The target is the RCK N-terminal domain of YjbQ, a putative Na(+)/H(+) antiporter from Bacillus subtilis: KKTITFIGANQMTLPVTLELPEEEYDVRVVHVYQENAEEKLSESVFAVETISDYEHETLESLGIFETDILVVATGNEDMNADIALLAKDKGTERVIASVGSPEHEAALKEQGISIFSIL

Our starting design is an antibody Fv, with its heavy and light chains each numbered sequentially: VH: QVQLVQSGAEVKKPGASVKVSCKASGYIIEDDKVNWMRQAPGQGLEWMGWIYELFGINTYADKFQGRVTFTLDTSISTAYMELSRLRSDDTAVYYCARGAAGSDYSLTMDIWGQGTLVTVSS VL: DVVMTQSPLSLPVTLGQPASISCRSSQSLVNRLGKILLHWYLQKPGQSPQLLIYELSNRFSGVPDRFSGSGSGTDFTLKISRVEAEDVGVYYCMQNLRGRYTFGQGTKLEIK

Predicted starting complex, target first:
């Protein structure tokens, strides 16, 4: 089974999680509770894990970067870029990040990170 | 205008392979799933699987596992379906369709290609 | 795999009269968000399929309000309140629960 981890439980990530066949993917969704005002958080096909914050130490201690595919889609574009770059540095093979600014897109693409546009 | 345009009809011998193309315009093809279906003459629709290039993932219907491969060339906005070891019962019209999972995650296959007839005969 | 069973498979209808098509699934189509992942497509003669109804009862953009979808559990119905000549074609129900898709066999609607 291929592992896929989503950072952020919101209108962008939840639809994707619901369309992943359970026999083919091990899916993990993590979020910080207060960022998700617009979507039902506990309604995904997979258990949504509430974590204290998106600090590098927290994410590392939870084994977040030990996944085949990482999707970084918090509500904060700067944070998404930072986490995505860290994930690549830690050896995560496929990283997707939600950013919209040209400078973020360019920096992330240079590192082989795919862009997941909001809206 | 969002559009999916497929390659033209093909005639193949049993045992050969066929590769059907599906070119997107009006949206970024890798952002949504690309589904593949087929329809044998006089028969119903049959789902073959999808590719979701943004995430680097795909799924094949069990019936086609091991014979079908989906690929996508983002530089020319084109998805491909390749079916190998063709048999006469693979004769069908093959369709691609966009699986819209963007901001309206509840919408299913809203844009379809025009279909590609593949005829397998000796 | 989720099996989708349509009835009738052939539906001759008098112009201007109502039509009703049934679809039954082998298991619930409710996802964890409470949405019912049952959709209807129409394939007009010589054309690609087109989306009519998504998530049980939502009409896709441009679909006339004479089309309506309903159902619960594993039983679903597509209704056309007054059939018009342009409604001729094959109607398919489809489910996509958990990312694996299946179609019903199709119902061919014809004007008699």
């Amino acid at each position: 089974k291929k592992t896929i981890t989503f950072i952020g439980a919101n209108q962008m990530t939840l639809p994707v999680t619901l369309e992943l066949p359970e026999e083919e993917y091990d899916v993990r969704v993590v979020h910080v509770y207060q960022e998700n005002a617009e979507e039902k958080l506990s309604e995904s096909v997979f258990a949504v894990e509430t974590i204290s914050d998106y600090e590098h130490e927290t994410l590392e201690s939870l084994g977040i970067f030990e996944t085949d595919i990482l999707v970084v889609a918090t509500g904060n574009e700067d944070m998404n870029a930072d986490i995505a770059l860290l994930a690549k540095d830690k050896g995560t093979e496929r990283v997707i990040a939600s950013v919209g600014s040209p400078e973020h897109e360019a920096a992330l693409k240079e590192q082989g990170i795919s862009i997941f546009s909001i809206l | 205008q969002v559009q999916l345009v497929q390659s033209g009809a093909e005639v193949k011998k049993p045992g050969a392979s066929v590769k059907v193309s599906c070119k997107a315009s009006g949206y970024i093809i890798e952002d949504d799933k690309v589904n593949w279906m087929r329809q044998a003459p006089g028969q119903g629709l049959e789902w073959m699987g999808w590719i979701y290039e943004l995430f680097g993932i795909n799924t094949y219907a069990d019936k086609f596992q091991g014979r079908v491969t989906f690929t996508l060339d983002t530089s020319i906005s084109t998805a491909y379906m390749e079916l190998s070891r063709l048999r006469s019962d693979d004769t069908a019209v093959y369709y691609c369709a966009r699986g819209a999972a963007g901001s309206d995650y509840s919408l299913t296959m809203d844009i379809w290609g025009q279909g590609t007839l593949v005829t397998v005969s000796s | 795999d989720v099996v989708m069973t349509q009835s009738p498979l052939s539906l001759p209808v008098t112009l201007g009269q109502p039509a009703s098509i049934s679809c039954r699934s082998s298991q619930s189509l409710v996802n964890r968000l409470g949405k019912i992942l049952l959709h209807w497509y129409l394939q007009k003669p010589g054309q690609s399929p087109q989306l009519l109804i998504y998530e049980l009862s939502n009409r896709f953009s441009g679909v006339p309000d004479r089309f309506s979808g309903s159902g619960s559990g594993t039983d679903f119905t597509l209704k056309i309140s007054r059939v018009e000549a342009e409604d001729v074609g094959v109607y398919y129900c489809m489910q996509n629960l958990r990312g694996r898709y299946t179609f019903g066999q199709g119902t061919k609607l014809e004007i008699k």

All the structures and binding effects we discuss are computed predictions, and none has been measured.

We begin with heavy T59K in CDR-H2, where the threonine rests against target P21. The mutation is predicted to be severely damaging, so the starting design remains our baseline. The lysine forms a salt bridge with target E24, but the P21 contact goes, and heavy F55 comes away from target I96. The new charge pair probably cannot repay the lost packing.

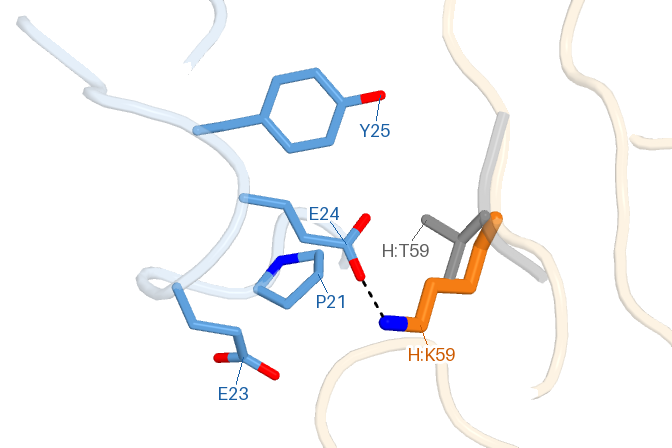
Heavy T59K is shown near target P21, E24 and Y25, with the old side chain gray, the new one orange and the target blue. In every panel, a dashed line is a polar contact in that particular model; the text goes by what most predictions agree on, which may be fewer bonds.

Round two is heavy L54I + heavy G56Q + light R98N. The leucine lies against target I96 and F116, the glycine grazes target K2 and R94, and the arginine skims target L18 through E22. The set is predicted to be tolerated, without benefit, and we leave it behind. Isoleucine keeps the hydrophobic partners, glutamine hydrogen-bonds to target R94, and asparagine to target E22 and E23. Lost backbone bonds to target R94 may offset these gains.

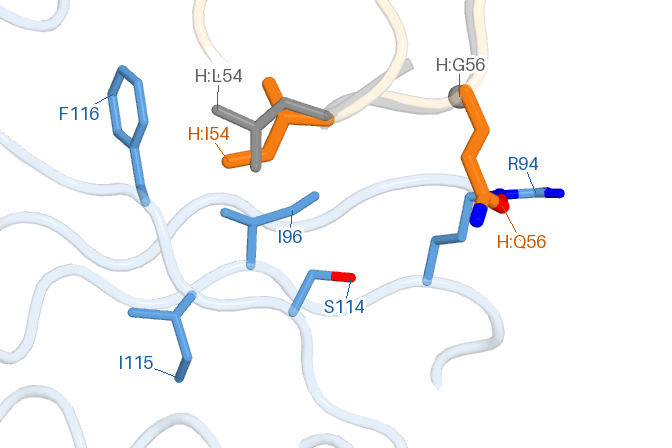
Heavy L54I + G56Q appear with target R94, I96 and F116.

Next comes heavy L54Y + heavy I57L + light L33H. These positions touch target I96 and F116, target Y25, and target L18, respectively. The predicted effect is severely damaging. No reliable bound arrangement emerges, so we have no contacts to help assign blame.

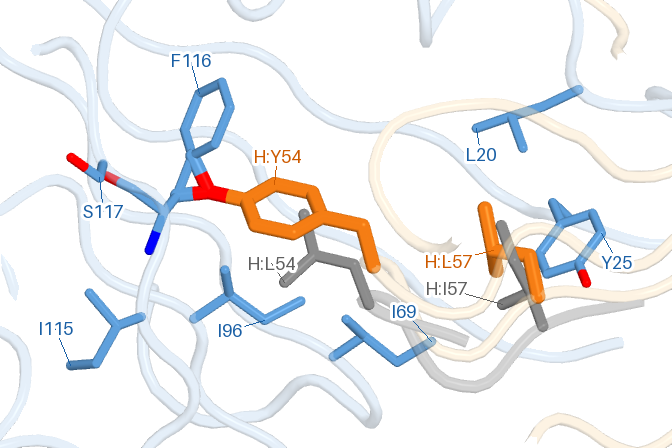
Heavy L54Y + I57L are drawn with target Y25, I96 and F116.

Round four takes heavy L54Y alone, replacing the leucine that sits on target I96 and F116 and bonds through its backbone to target R94. This, too, is predicted to be severely damaging. The tyrosine keeps target F116 but trades I96 and R94 for M12 and S117, and neighboring heavy F55 also loses target I96. The ring seems too large for the leucine's seat.

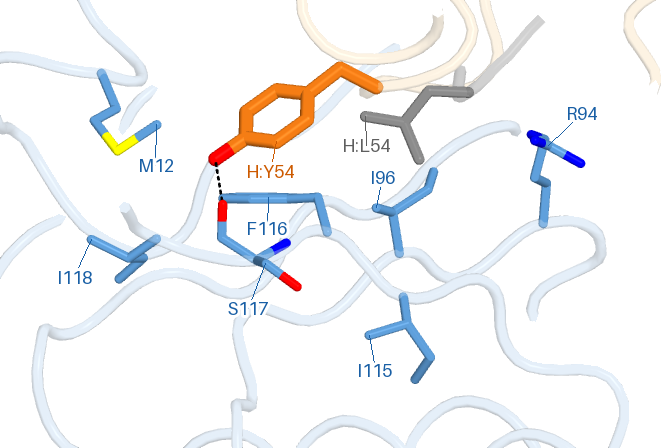
Heavy L54Y is shown among target M12, I96, F116 and S117.

Now consider heavy I57M + heavy S103L + light G99H. The isoleucine touches target Y25, the serine has no steady partner, and the glycine brushes target L18 and E19. Together they are predicted to be damaging. Methionine adds target L20 and leucine finds target Q11, but the antibody shifts, losing backbone hydrogen bonds to target R94 and Y25. That displacement may outweigh the extra packing.

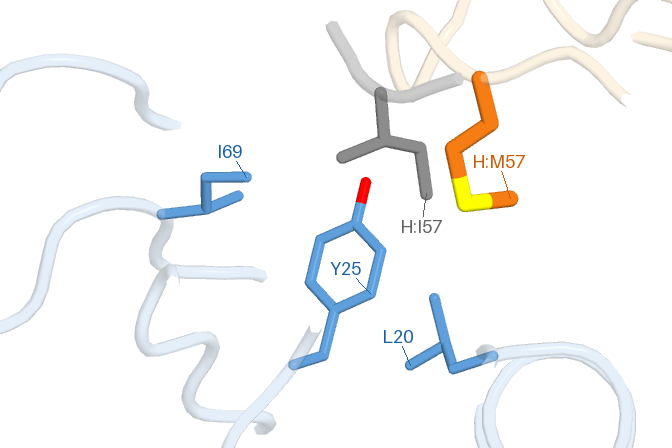
Heavy I57M appears beside target L20, Y25 and I69.

In round six we have heavy I57L + light R32H + light Y101H. The isoleucine again starts on target Y25, while the arginine grazes target V45 and F46, and the tyrosine target E19. The combination is predicted to be damaging. Light H32 hydrogen-bonds to the backbone of target S42 and S44, but heavy K33 loses its packing against target E19, and heavy L54 against target F116. Gains at the rim perhaps cost something at the center.

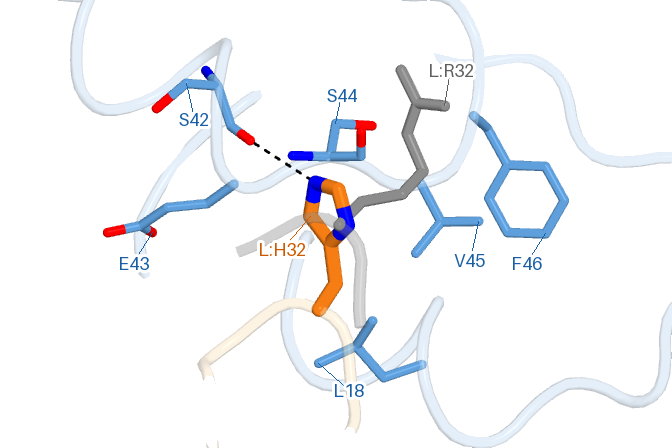
Light R32H is drawn with target L18 and S42 through F46.

Round seven is light R98G, in CDR-L3, where the arginine only skims target L18 through E22. The mutation is predicted to be advantageous, and it enters the baseline. Glycine makes just faint contact with target L18, L20 and P21, so no new interaction explains the gain. Possibly, removing a long side chain with no firm partner lets the loop settle.

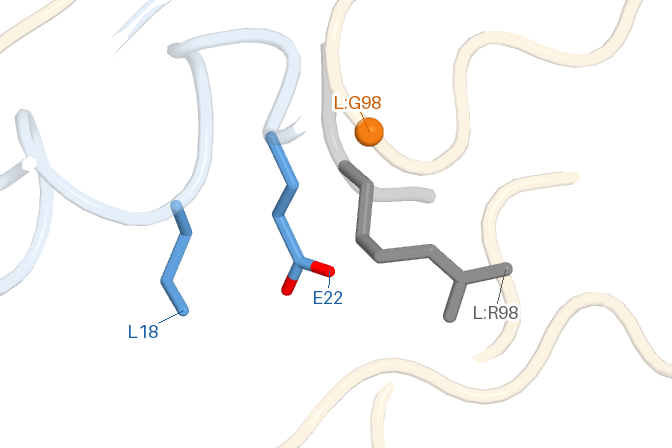
Light R98G is shown near target L18 and E22.

On that background we try heavy I57Y, replacing the isoleucine against target Y25. Here the prediction is severely damaging, and the complex has no dependable geometry. We can only suspect that a large, rigid ring fits poorly where a compact branched side chain sits.

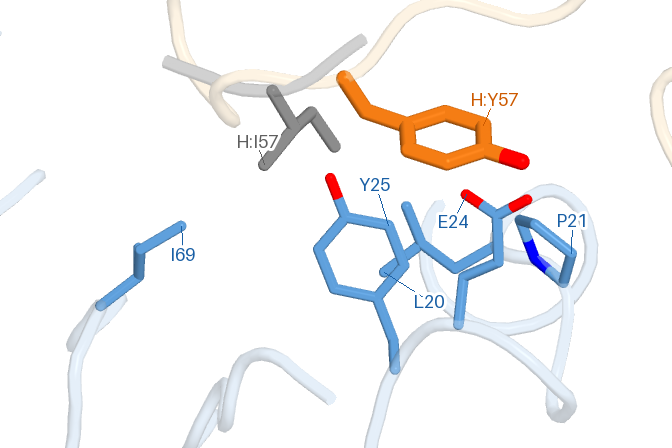
Heavy I57Y appears with target L20, Y25 and I69.

Round nine combines heavy W50L + T59H + G102I. The tryptophan and threonine both lean on target P21, the threonine also on target E24, and the glycine brushes target I118. This trio is predicted to be damaging. Isoleucine reaches target F116, but leucine leaves target P21, and histidine keeps P21 without E24. Thinner coverage of that target loop is a plausible cause.

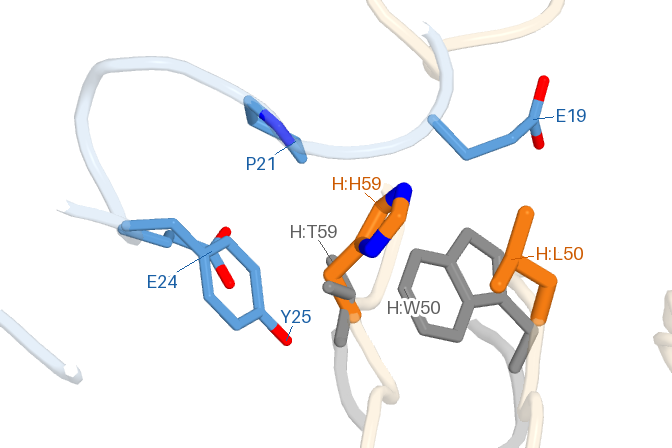
Heavy W50L + T59H are drawn with target E19, P21 and E24.

We move to heavy K33F + heavy D104S + light L33I. The lysine has a salt bridge and a hydrogen bond with target E19, the aspartate has no steady partner, and the leucine touches target L18 and F46. The set is predicted to be advantageous, and all three mutations join the baseline. Phenylalanine only grazes target V16 and L20, serine stays free, and isoleucine meets target L18 and V45. Nearby, heavy W50 gains target L20, and heavy F55 gains target F6 and a backbone bond to target R94. A less charged surface may suit this hydrophobic patch, though we cannot credit any single mutation.

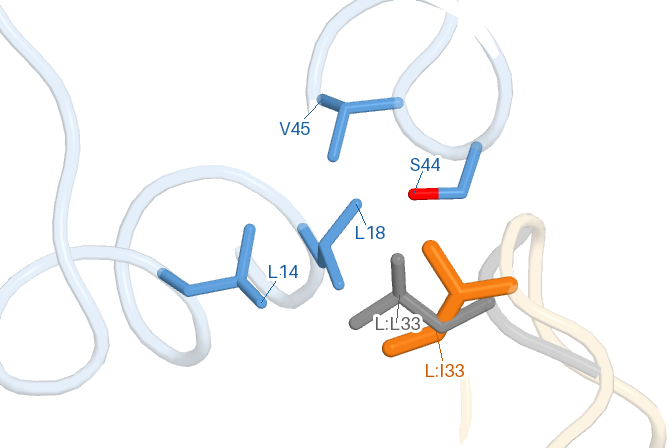
Light L33I is shown with target L18 and V45, the old binder overlaid on the new pose.

Round eleven is heavy F55E + light R32H + light G98M. The phenylalanine nestles among target F6, V16, V71 and I96. The arginine touches target L18 and F46 and pairs with target E22, while the glycine backbone bonds to target E19. These replacements are predicted to be severely damaging, leaving no trustworthy binding mode. Putting a carboxylate in a hydrophobic pocket is the likeliest problem, although it is not tested alone.

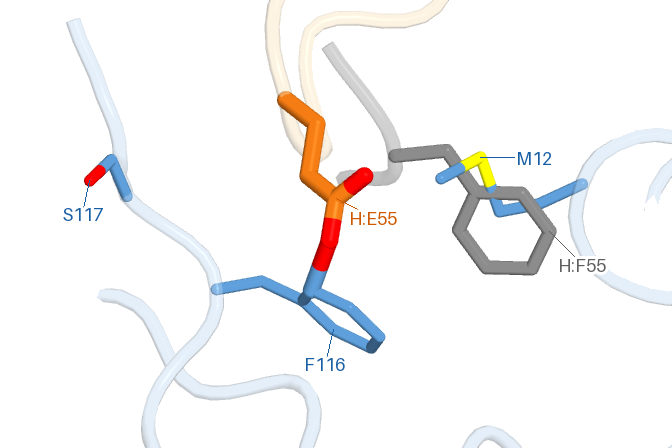
Heavy F55E appears with target M12, F116 and S117, the old binder overlaid on the new pose.

Then we take heavy L54D + G56W + T59K, all in CDR-H2. The leucine covers target I96 and F116, the glycine lies close to target K2 and R94, and the threonine meets target P21 and E24. Again the predicted result is severely damaging, with no well-defined complex. The lysine has already fared badly alone, and aspartate probably suits the leucine's nonpolar neighbors poorly.

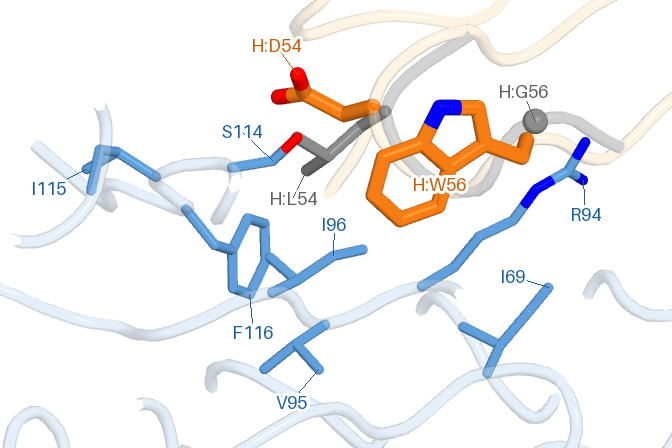
Heavy L54D + G56W are drawn with target R94, I96 and F116.

Round thirteen tests heavy I57F, where isoleucine now touches target L20 and Y25. The swap is predicted to be severely damaging. The ring keeps both partners and adds target I4, F6, V16 and I69. But heavy W50 loses target L20 and P21, and heavy L54 loses its backbone bond to target R94. One side chain apparently burrows in at its neighbors' expense, which would fit the tyrosine result too.

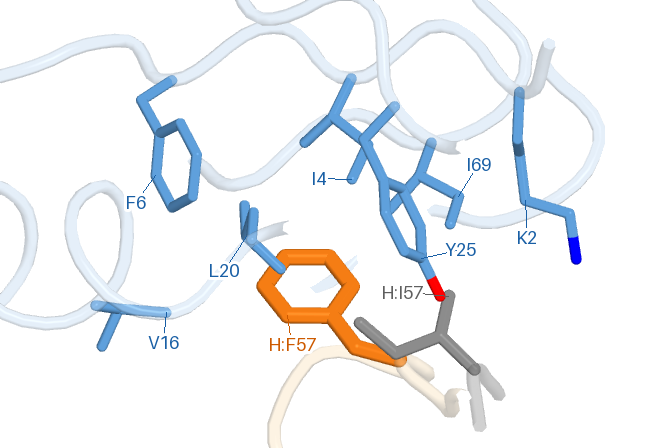
Heavy I57F is shown among target I4, F6, V16, L20, Y25 and I69.

Next is heavy Y52F + A100P + G102L. The tyrosine rests on target V16, while in CDR-H3 the alanine has no steady contact and the glycine brushes target M12. This combination is predicted to be advantageous and becomes the baseline. Leucine now lies against target T13 and F116, phenylalanine only grazes target V16, and proline has no steady partner. Added hydrophobic contact or a stiffer loop could be responsible, but we cannot separate the three mutations.

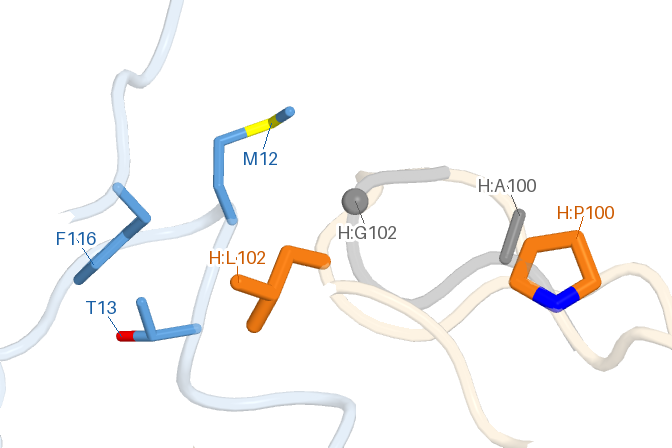
Heavy A100P + G102L appear with target M12, T13 and F116.

In round fifteen, heavy S103G removes a serine that lightly touches target M12 and P15. It is predicted to be neutral, so the baseline stands. Glycine still grazes target M12, and nearby contacts come and go, suggesting that the serine contributes little.

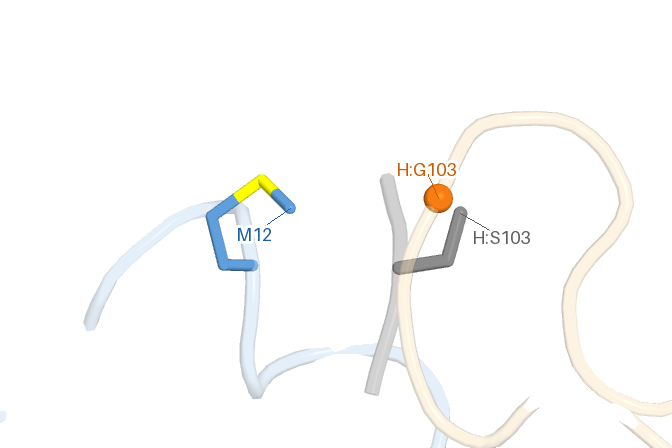
Heavy S103G is drawn beside target M12.

We turn to light R32V in CDR-L1, where arginine lies on target L18 and hydrogen-bonds to the backbone of target V45. Valine is predicted to be tolerated, with no gain, and is not kept. It packs against target V45 instead, so this edge seems to accept either kind of contact.

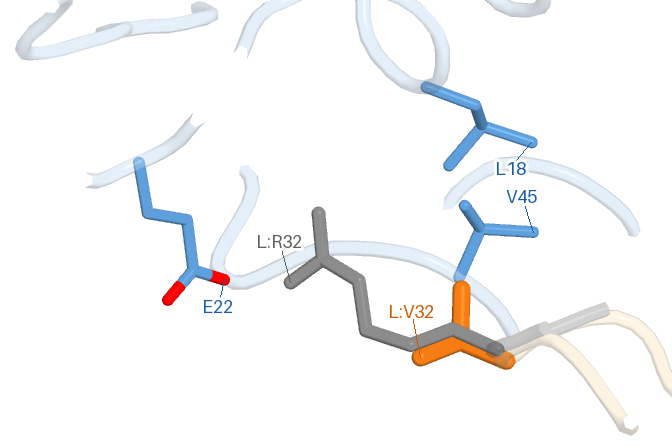
Light R32V is shown with target L18, E22 and V45.

Round seventeen brings heavy D31E + S103G + M109L. Only the serine starts with even a faint contact, to target M12 and P15. The predicted effect is neutral, and we keep the baseline. Glutamate just reaches target I115 and F116, and the others have no steady partner, so these positions are probably too peripheral to matter much.

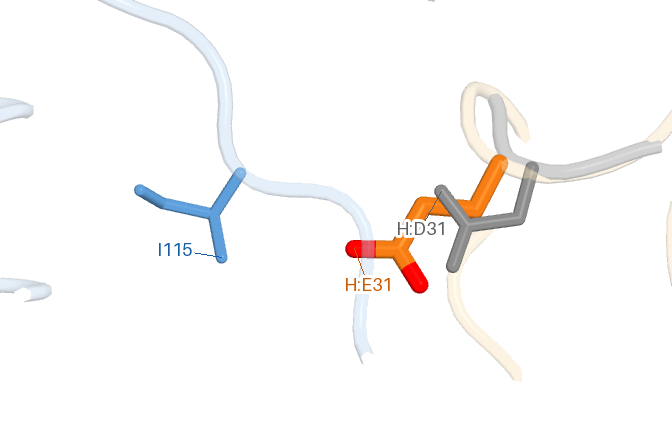
Heavy D31E appears near target I115.

Now take heavy F52L + L102G + S104G. The phenylalanine grazes target V16, the leucine sits on target T13 and F116, and the serine skims target Q11 and M12. The set is predicted to be tolerated, leaving the baseline unchanged. Heavy L52 packs against target V16, and heavy L54 and A101 pick up target M12. These contacts may compensate for losing heavy L102, which appears dispensable in this setting.

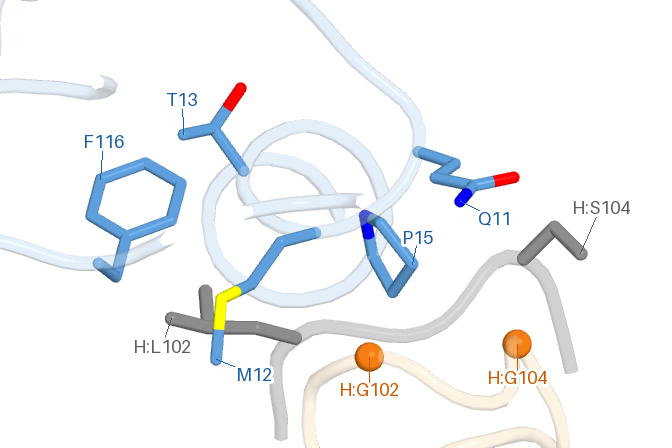
Heavy L102G + S104G are drawn with target Q11, M12, T13, P15 and F116.

Round nineteen is heavy A101G, at an alanine in light contact with target M12 and V16. It is predicted to be slightly advantageous, and we keep it. Glycine itself touches little, but heavy F52 gains target V16, heavy F55 target I4, and heavy P100 target E19, while some other contacts fade. Dropping the methyl group may let the loop sit closer to the target helix.

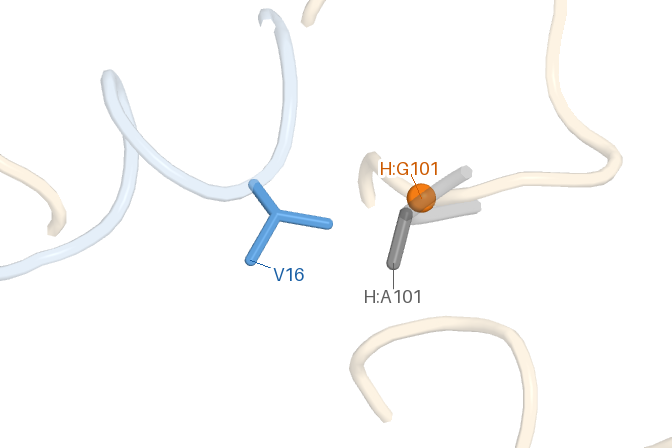
Heavy A101G is shown beside target V16.

Our best design therefore carries heavy K33F + Y52F + A100P + A101G + G102L + D104S and light L33I + R98G. Together these are predicted to be strongly advantageous over the start, with a confidently modelled interface.

Here is its sequence: VH: QVQLVQSGAEVKKPGASVKVSCKASGYIIEDDFVNWMRQAPGQGLEWMGWIFELFGINTYADKFQGRVTFTLDTSISTAYMELSRLRSDDTAVYYCARGPGLSSYSLTMDIWGQGTLVTVSS VL: DVVMTQSPLSLPVTLGQPASISCRSSQSLVNRIGKILLHWYLQKPGQSPQLLIYELSNRFSGVPDRFSGSGSGTDFTLKISRVEAEDVGVYYCMQNLGGRYTFGQGTKLEIK

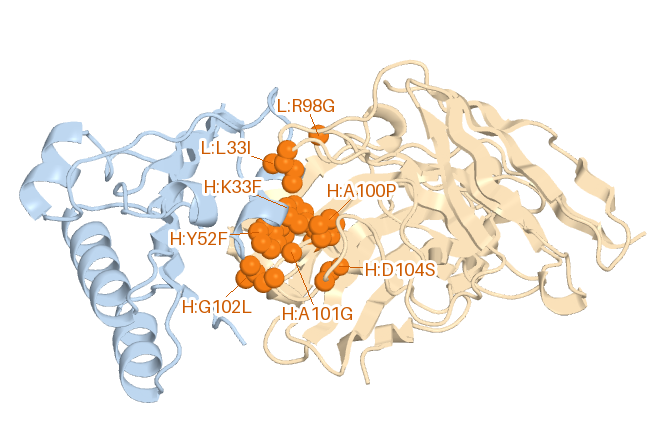
The final complex shows the target in pale blue and the binder in pale orange, with mutated side chains as orange spheres.

So what does this target want? The predictions favor a hydrophobic CDR-H2 at the center. Heavy F55 fills the pocket formed by target I4, F6, V16, I69, V71 and I96. An aliphatic residue at heavy 54 covers target I96 and F116, and the loop's backbone hydrogen-bonds to target R94. They also favor keeping heavy I57 on target Y25, the broad ring of heavy W50 on target P21, and small, polar heavy T59 beside target E24.

Around the target helix, the predictions favor largely nonpolar partners: heavy F33 and F52 at target V16, heavy P100 at target E19, and heavy L107 and light I33 at target L18. Many of these arrive in groups, so their individual worth is uncertain. Glycine at light 98 and, slightly, at heavy 101 are the gains established singly. Light R32 and R100 supply salt bridges to target E22 and E24, though the former appears replaceable.

The predictions argue against aromatic rings at heavy 54 and 57, against lysine at heavy 59 and, less directly, against acidic residues at heavy 54 and 55. Above all, they favor preserving the fit of CDR-H2 over adding contacts that disturb it.